# Side-chain swaps in a minibinder for BioC

The target was the biotin biosynthesis protein BioC: MQWCGNLSTALRELYRVVRPKGVVAFTTLVQGSLPELHQAWQAVDERPHANRFLPPDEIEQSLNGVHYQHHIQPITLWFDDALSAMRSLKGIGATHLHEGRDPRILTRSQLQRLQLAWPQQQGRYPLTYHLFLGVIARE

The starting design was a 66-residue minibinder: SRRRVVFVFLFFNPGPPALEADPDRDSPDEILRRLLEIPVAIGRRFLQQGTDFAAARRFFEAALRQ

Modelled complex:
Amino acid sequence: MQWCGNLSTALRELYRVVRPKGVVAFTTLVQGSLPELHQAWQAVDERPHANRFLPPDEIEQSLNGVHYQHHIQPITLWFDDALSAMRSLKGIGATHLHEGRDPRILTRSQLQRLQLAWPQQQGRYPLTYHLFLGVIARE
Amino acid sequence: SRRRVVFVFLFFNPGPPALEADPDRDSPDEILRRLLEIPVAIGRRFLQQGTDFAAARRFFEAALRQ
């Protein structure tokens, strides 16, 4: 099954199958997520590092014509070192990180440079997420 | 009247699991917790680190009222 815009396609299918007067509640990560990782990698590697976070406007455009509400919730996770932070990214499963961001292929030198370049607060290593929370009402 | 609610957590890839909930039995906090736990690892970390979800809770309370 081929769909244009994986999120838009998924939301349209959920809207179709939910009962009239029903609600679709969803979350996704949006642009603004993982700025600390982006900053740290710029100090290590000049290659582009694709982050596949949709802008919120693109999500809202895919919902044109339906009744919806949304809230963007920033969330910061705190880690003791860059390696722990990098390893947590495997747990989200849906992130398409290039090999340069995968801890399995990091050299010791690259990891040290990531750790030095990471925006730190009080000796902790943050990862910030922007969580888009949406509710779609089916009339 | 009551609404059927479907919860999903969508990342870059398609196909996250859908959940059904009973608005009369599931509190807004429980709904939020279940929604975050679908991508188990990262949502569990959000909850374990004591993330302040007051604004998100208020959003769902308002959005789920008719």

The site centred on a BioC sheet, including the strand from Lys21 to Leu29, flanked by helices and a loop carrying Ile92. Nothing was measured in a lab: all structures and binding effects here are computed predictions.

Each mutant was made from, and compared with, the best design so far, called the parent.

## 1. V8L/A63H

These swaps enlarged Val8 in the binder's strand and Ala63 in its third helix. The start had no reliable placement on BioC, so neither had assignable contacts. With both in place, predicted binding was weaker than the parent's. The mutant could not be placed either, leaving the loss unexplained, and was dropped.

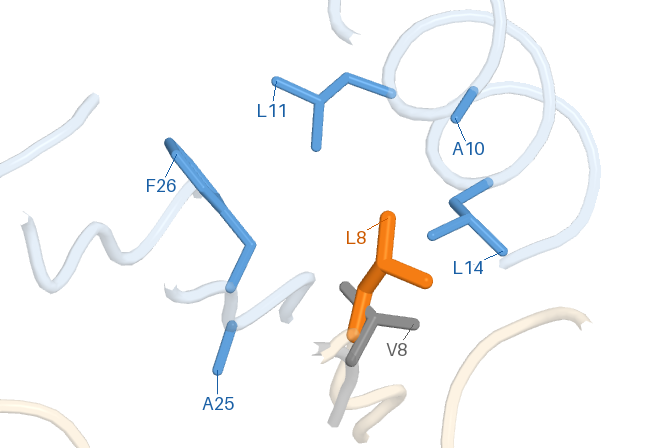
V8L near target Leu11, Leu14 and Phe26, with the old side chain gray, the new one orange and target residues blue. The close-ups each come from a single predicted structure, whose polar contacts are dashed; only those that persist from model to model count as bonds in the text.

## 2. L10E

Leu10 in the binder's strand, its contacts likewise unknown, became a negatively charged glutamate. The prediction suggested this mutant might well bind as tightly as the parent. Its position on BioC remained uncertain, and the start stayed the parent.

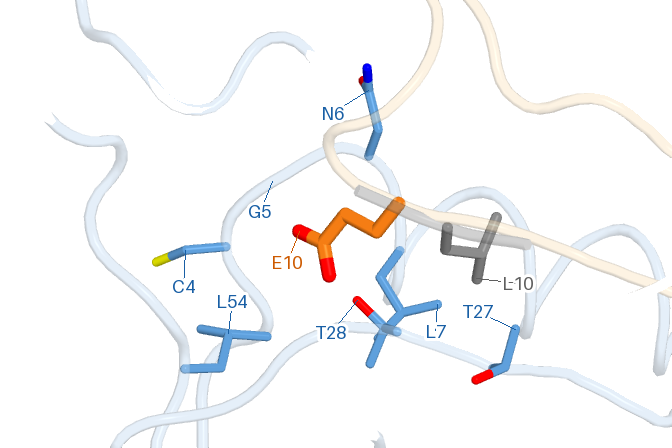
L10E near target Leu7, Thr27 and Thr28.

## 3. F60I

Phe60, in the third helix of the still unplaced binder, became isoleucine. Next to the parent, the mutant was predicted to bind better. It now had a definite pose, although Ile60 made no consistent target contact. The smaller side chain may have helped the binder's own packing. F60I was carried forward.

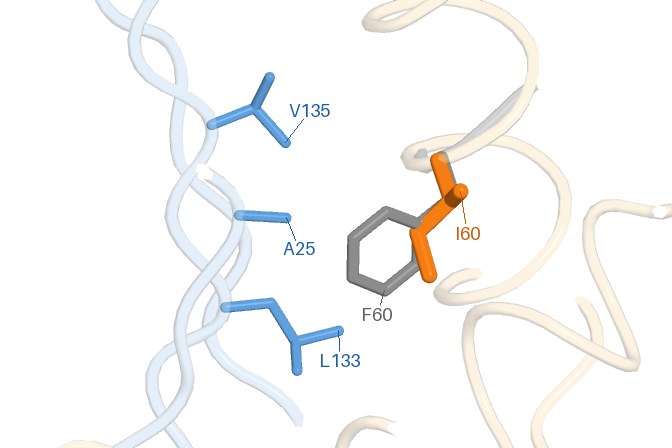
F60I near target Ala25, Leu133 and Val135.

## 4. F9Q/A56S

Phe9 in the binder's strand had rested on target Thr27, while Ala56 in the third helix grazed target His71, Gln73 and Leu133. The modelled interaction was essentially unaffected. Gln9 only brushed Thr27, but Ser56 hydrogen-bonded to His71 and Gln73, and the backbone of binder Asp52 also bonded to Gln73. Polar gains may have offset lost packing. Neither swap was kept.

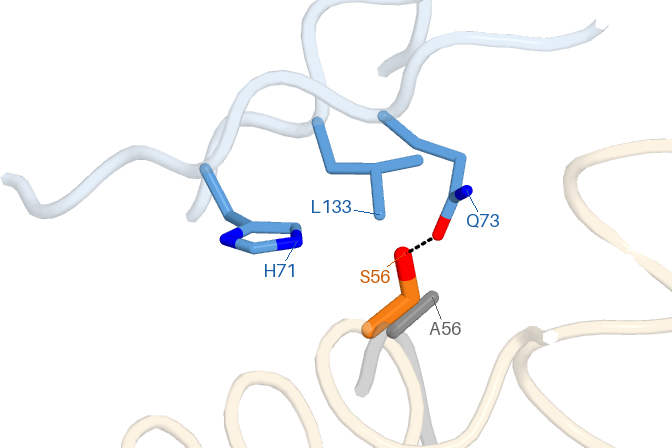
A56S beside target His71, Gln73 and Leu133.

## 5. V40P

Val40, a binder loop residue with no lasting target contact, became proline. Against the parent, the mutant won on predicted affinity. Pro40 did not engage BioC either, so contacts cannot explain the gain. Proline restricts the backbone and may have steadied the approach to the second helix. The parent became V40P/F60I.

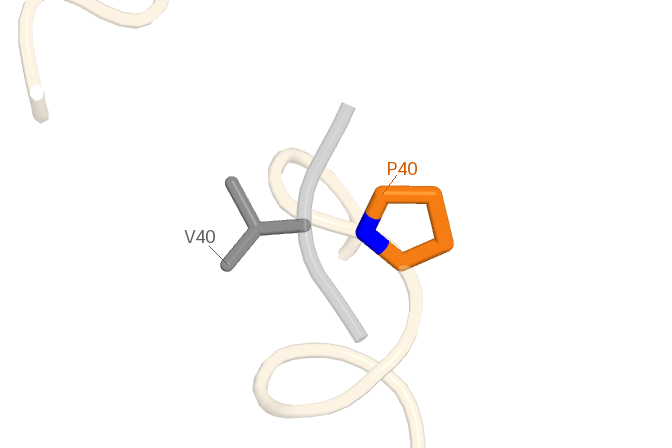
V40P, with no target residue near enough to draw.

## 6. L35D/R45Y

Leu35 in the binder's first helix had covered target Ala25, Phe26 and Thr27, its backbone bonding to Thr27. Arg45 in the second helix had lain against target Leu77, Phe79 and Ser88. The computed verdict was greatly weakened binding. No reliable pose remained, and the pair was dropped. Burying aspartate's charge could have been costly, but the tyrosine may also have contributed.

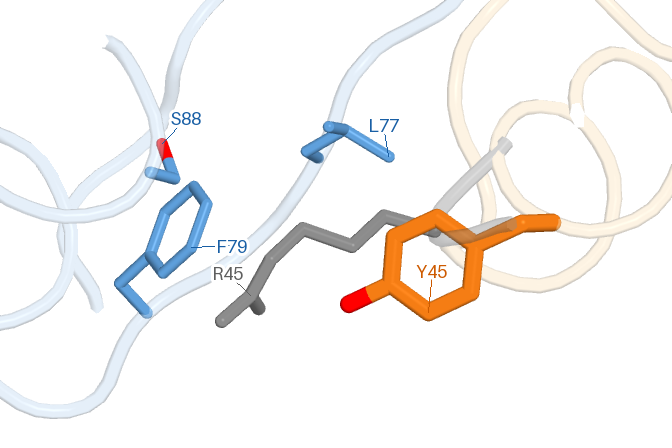
R45Y laid onto the parent's pose, beside target Leu77, Phe79 and Ser88.

## 7. L10N/P14G

Binder Leu10 had packed against target Leu7 and Leu11, with backbone bonds to target Thr27 and Thr28; Pro14, in the following loop, had no regular partner. With both swaps in place, predicted binding was about the same. Asn10 merely grazed Thr27, and Gly14 brushed target Trp3. Other contacts perhaps compensated: binder Phe7 paired backbones with target Val23, and binder Phe11 met target Leu7 and Ala10. The parent stayed.

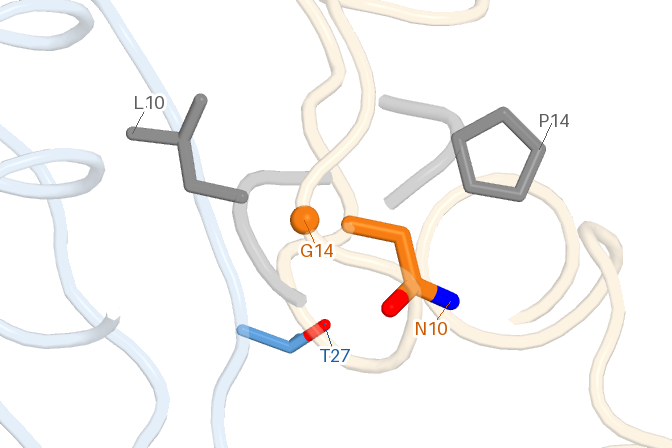
L10N/P14G near target Thr27, with the parent laid onto the mutant's pose.

## 8. V8A

Binder Val8 had touched target Leu14 and paired backbones with target Ala25 and Thr27. As modelled, the alanine mutant might well hold on as tightly as the parent. Ala8 lost the side-chain contact but kept the backbone bonds, which may have mattered more, and binder Phe12 reached target Phe53. The swap was not retained.

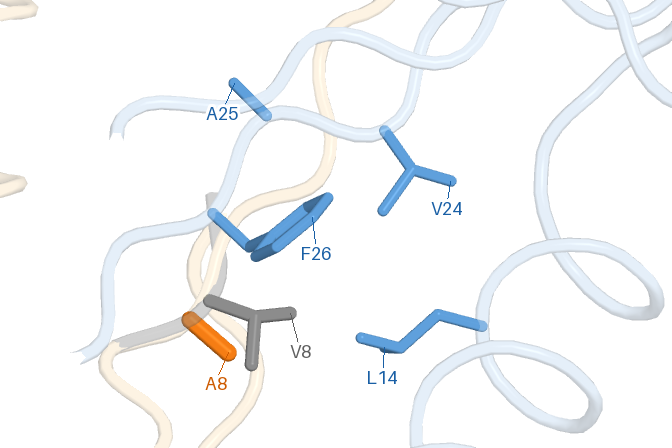
V8A among target Leu14, Val24, Ala25 and Phe26.

## 9. F11N

Phe11, just past the binder's strand, had leaned on target Leu29, its backbone bonding to target His96. The asparagine mutant was predicted to bind about equally well. Asn11 hydrogen-bonded to target Thr28 instead, apparently an even trade, and the parent was unchanged.

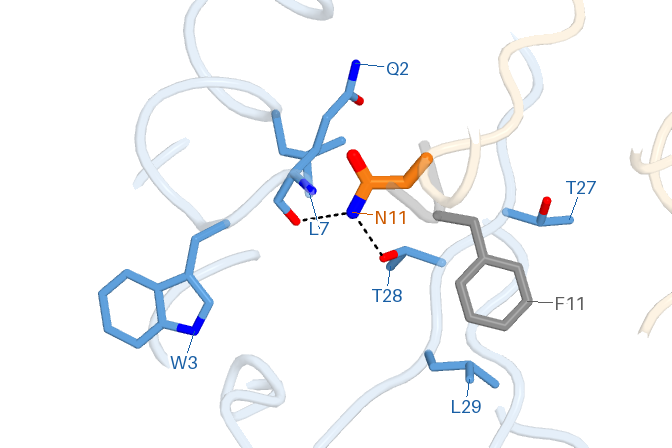
F11N near target Trp3, Thr28 and Leu29.

## 10. R33D/I42V

Arg33 in the binder's first helix had no persistent target contact, while Ile42 in the second sat against target Ser88 and Ile92. The computed interaction hardly changed. Asp33 stayed out of the interface, probably why the charge reversal was tolerated. Val42, still hydrophobic, met target Ile92 and Tyr129. Neither swap went forward.

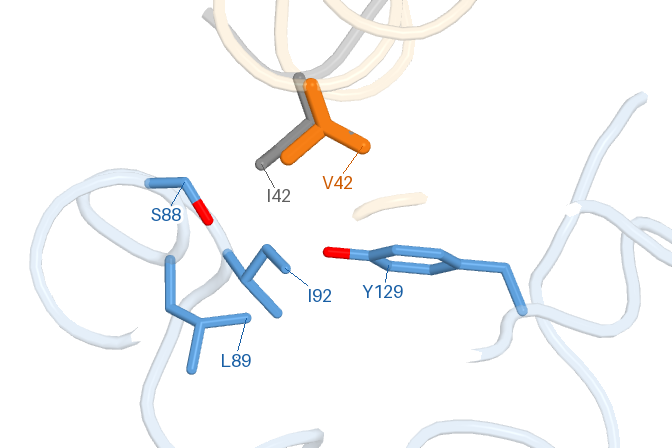
I42V among target Ser88, Leu89, Ile92 and Tyr129.

## 11. F59L/I60L

In the binder's third helix, Phe59 had spanned target Gln69, His70, His71, Leu133 and Val135, while Ile60 skimmed Val135. The double leucine mutant tied with the parent on predicted affinity. Leu59 kept those partners except His71, which binder Ala55 picked up, and Leu60 brushed target Ala25. The aromatic ring seemed dispensable, but the parent stood.

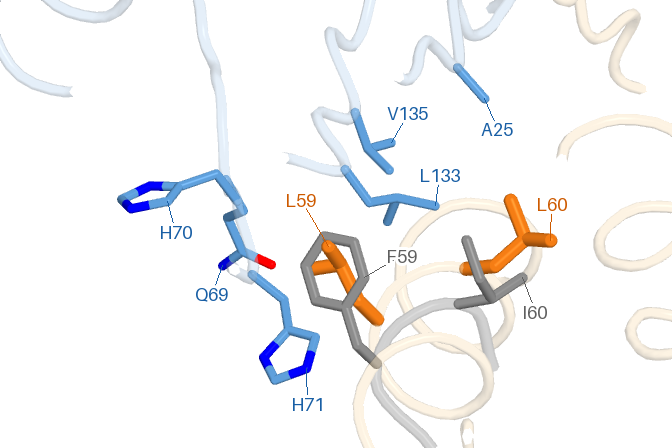
F59L/I60L near target Ala25, His71, Leu133 and Val135.

## 12. L35K/L64V

Binder Leu35, seated on target Ala25, Phe26 and Thr27, became lysine. Leu64 in the third helix, lightly touching target Val23 and Val135, became valine. The prediction was far weaker binding. The mutant could not be placed reliably and was discarded. As with L35D, a charge on a hydrophobic patch was the likely cause, though neither swap at position 35 was tested alone.

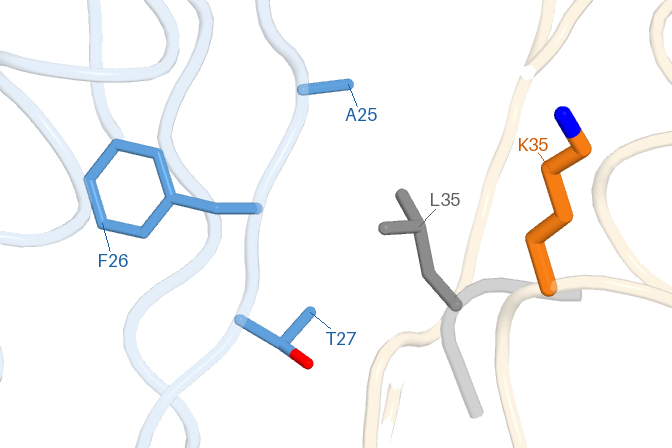
L35K laid onto the parent's pose, against target Ala25, Phe26 and Thr27.

## 13. V6L/F11D

Val6 in the binder's strand had touched target Val18 and paired backbones with target Val23 and Ala25; binder Phe11 had contacted target Leu29 and His96. With both swaps in place, expected binding stayed near the parent's. Leu6 preserved valine's contacts. Asp11 hydrogen-bonded to target Thr28, His96 and the Leu29 backbone, suggesting that this loop could accommodate polar groups. Neither swap was adopted.

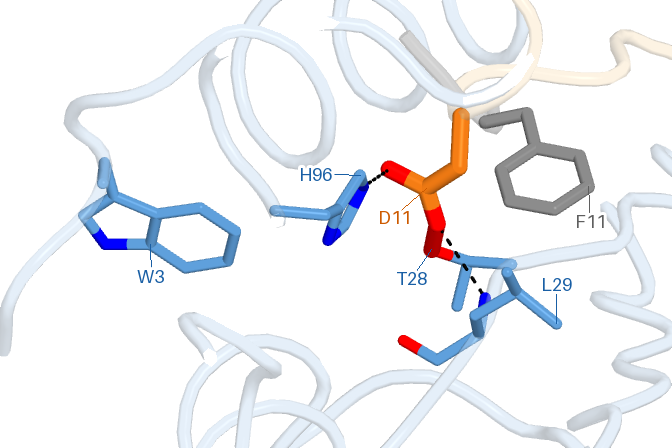
F11D near target Trp3, Thr28, Leu29 and His96.

## 14. N13Y/F53L

Both swaps fell in binder loops, where Asn13 had no stable target partner and Phe53 lay on target Gln73 and Ile75. By prediction, the mutant might well match the parent's affinity. Tyr13 reached target Asn6, while the smaller Leu53 scarcely met its old partners. The effects may have cancelled, and the parent remained.

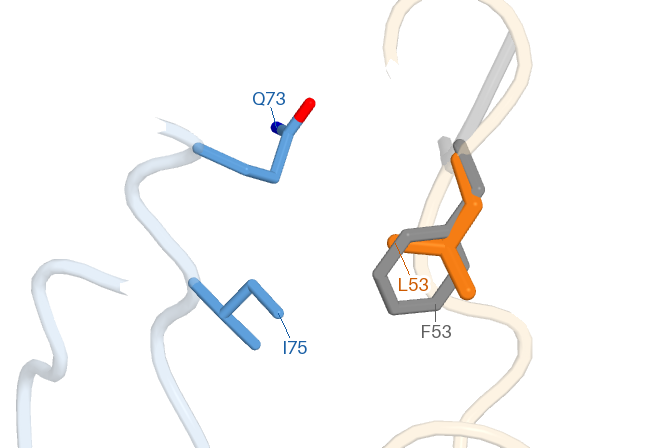
F53L beside target Gln73 and Ile75.

## 15. F7L/F59V

Phe7 in the binder's strand had pressed on target Ala25, and binder Phe59 on target Gln69, His70, His71, Leu133 and Val135. Next to the parent, this mutant was predicted to bind far better. Leu7 only skimmed Ala25, and Val59 released His71 but kept the rest. Meanwhile, binder Arg4 gained a hydrogen bond to the target's Val17 backbone and packed against target Val18, and binder Phe9 reached target Ile92.

Shedding bulk may have let the binder settle more closely, though neither swap can be credited alone. Both joined the parent.

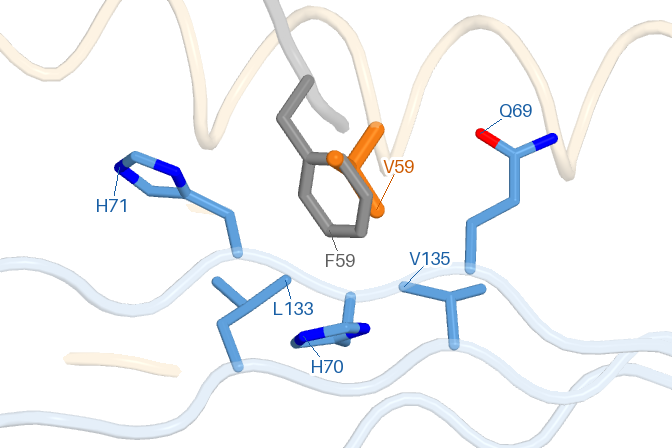
F59V among target Gln69, His70, His71, Leu133 and Val135.

## 16. F11N

In the new parent, binder Phe11 had rested on target Leu29 and Phe53. With asparagine there, the modelled interaction was again largely unaffected. Asn11 just grazed target Trp3, while binder Leu10, Phe12 and Gln66 lost contacts with target Leu14, Ile92 and His67, respectively. The contacts do not explain the tie. Phe11 stayed.

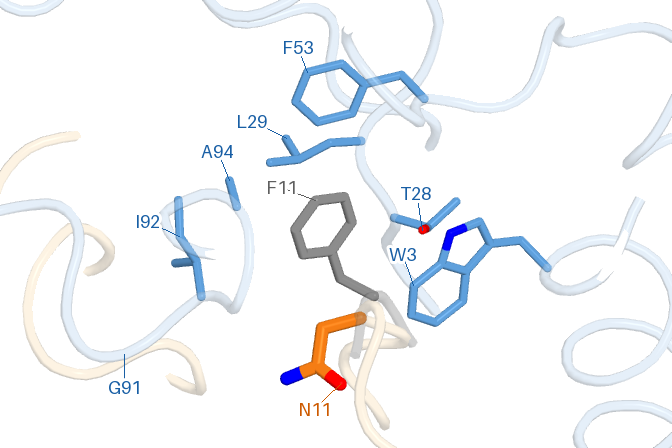
F11N near target Trp3, Leu29, Phe53 and Ile92.

## 17. R45T

Binder Arg45, stretched over target Leu77 and Phe79, became threonine. Against the parent, the mutant lost heavily on predicted affinity. Thr45 reached only Leu77. Binder Thr51 gained target Ile75, but binder Phe9, Leu10 and Ile42 lost target Ile92, Leu14 and Ser88, respectively. Arginine's long side chain probably supplied packing that helped seat the whole binder, and threonine also suits helices less well. The swap was rejected.

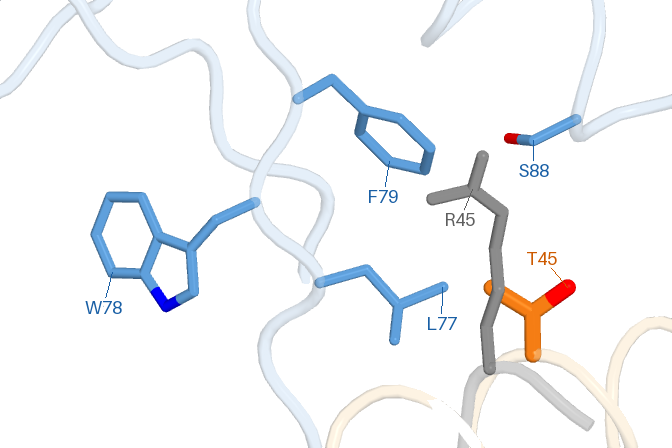
R45T near target Leu77, Trp78, Phe79 and Ser88.

## What BioC wants from a binder

The best design was mutant 15, carrying F7L/V40P/F59V/F60I and predicted to bind far better than the start: SRRRVVLVFLFFNPGPPALEADPDRDSPDEILRRLLEIPPAIGRRFLQQGTDFAAARRVIEAALRQ

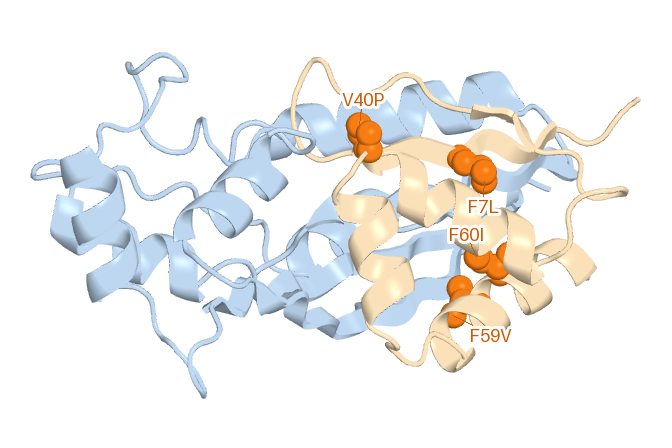
The final complex, with BioC pale blue, the binder pale orange and the side chains of F7L/V40P/F59V/F60I as orange spheres.

The predictions favored a binder strand whose positions 4, 6, 8 and 10 paired backbones with target Val23, Ala25 and Thr27. Around it they favored hydrophobic packing: binder Leu35 on that same target strand, binder Ile42 against target Ile92, and binder Phe46 against target Ile75 and Leu77. Binder position 45 did best with arginine's long reach across target Leu77 and Phe79.

Elsewhere in the binder, the predictions preferred proline at 40 and smaller aliphatic side chains over phenylalanine at 60 and, as a pair, at 7 and 59. Position 11 accepted aromatic or polar residues, and extra hydrogen bonds did not by themselves ensure a predicted gain. The changes to avoid were shortening Arg45 to threonine and, judging from paired swaps, putting either charge at position 35.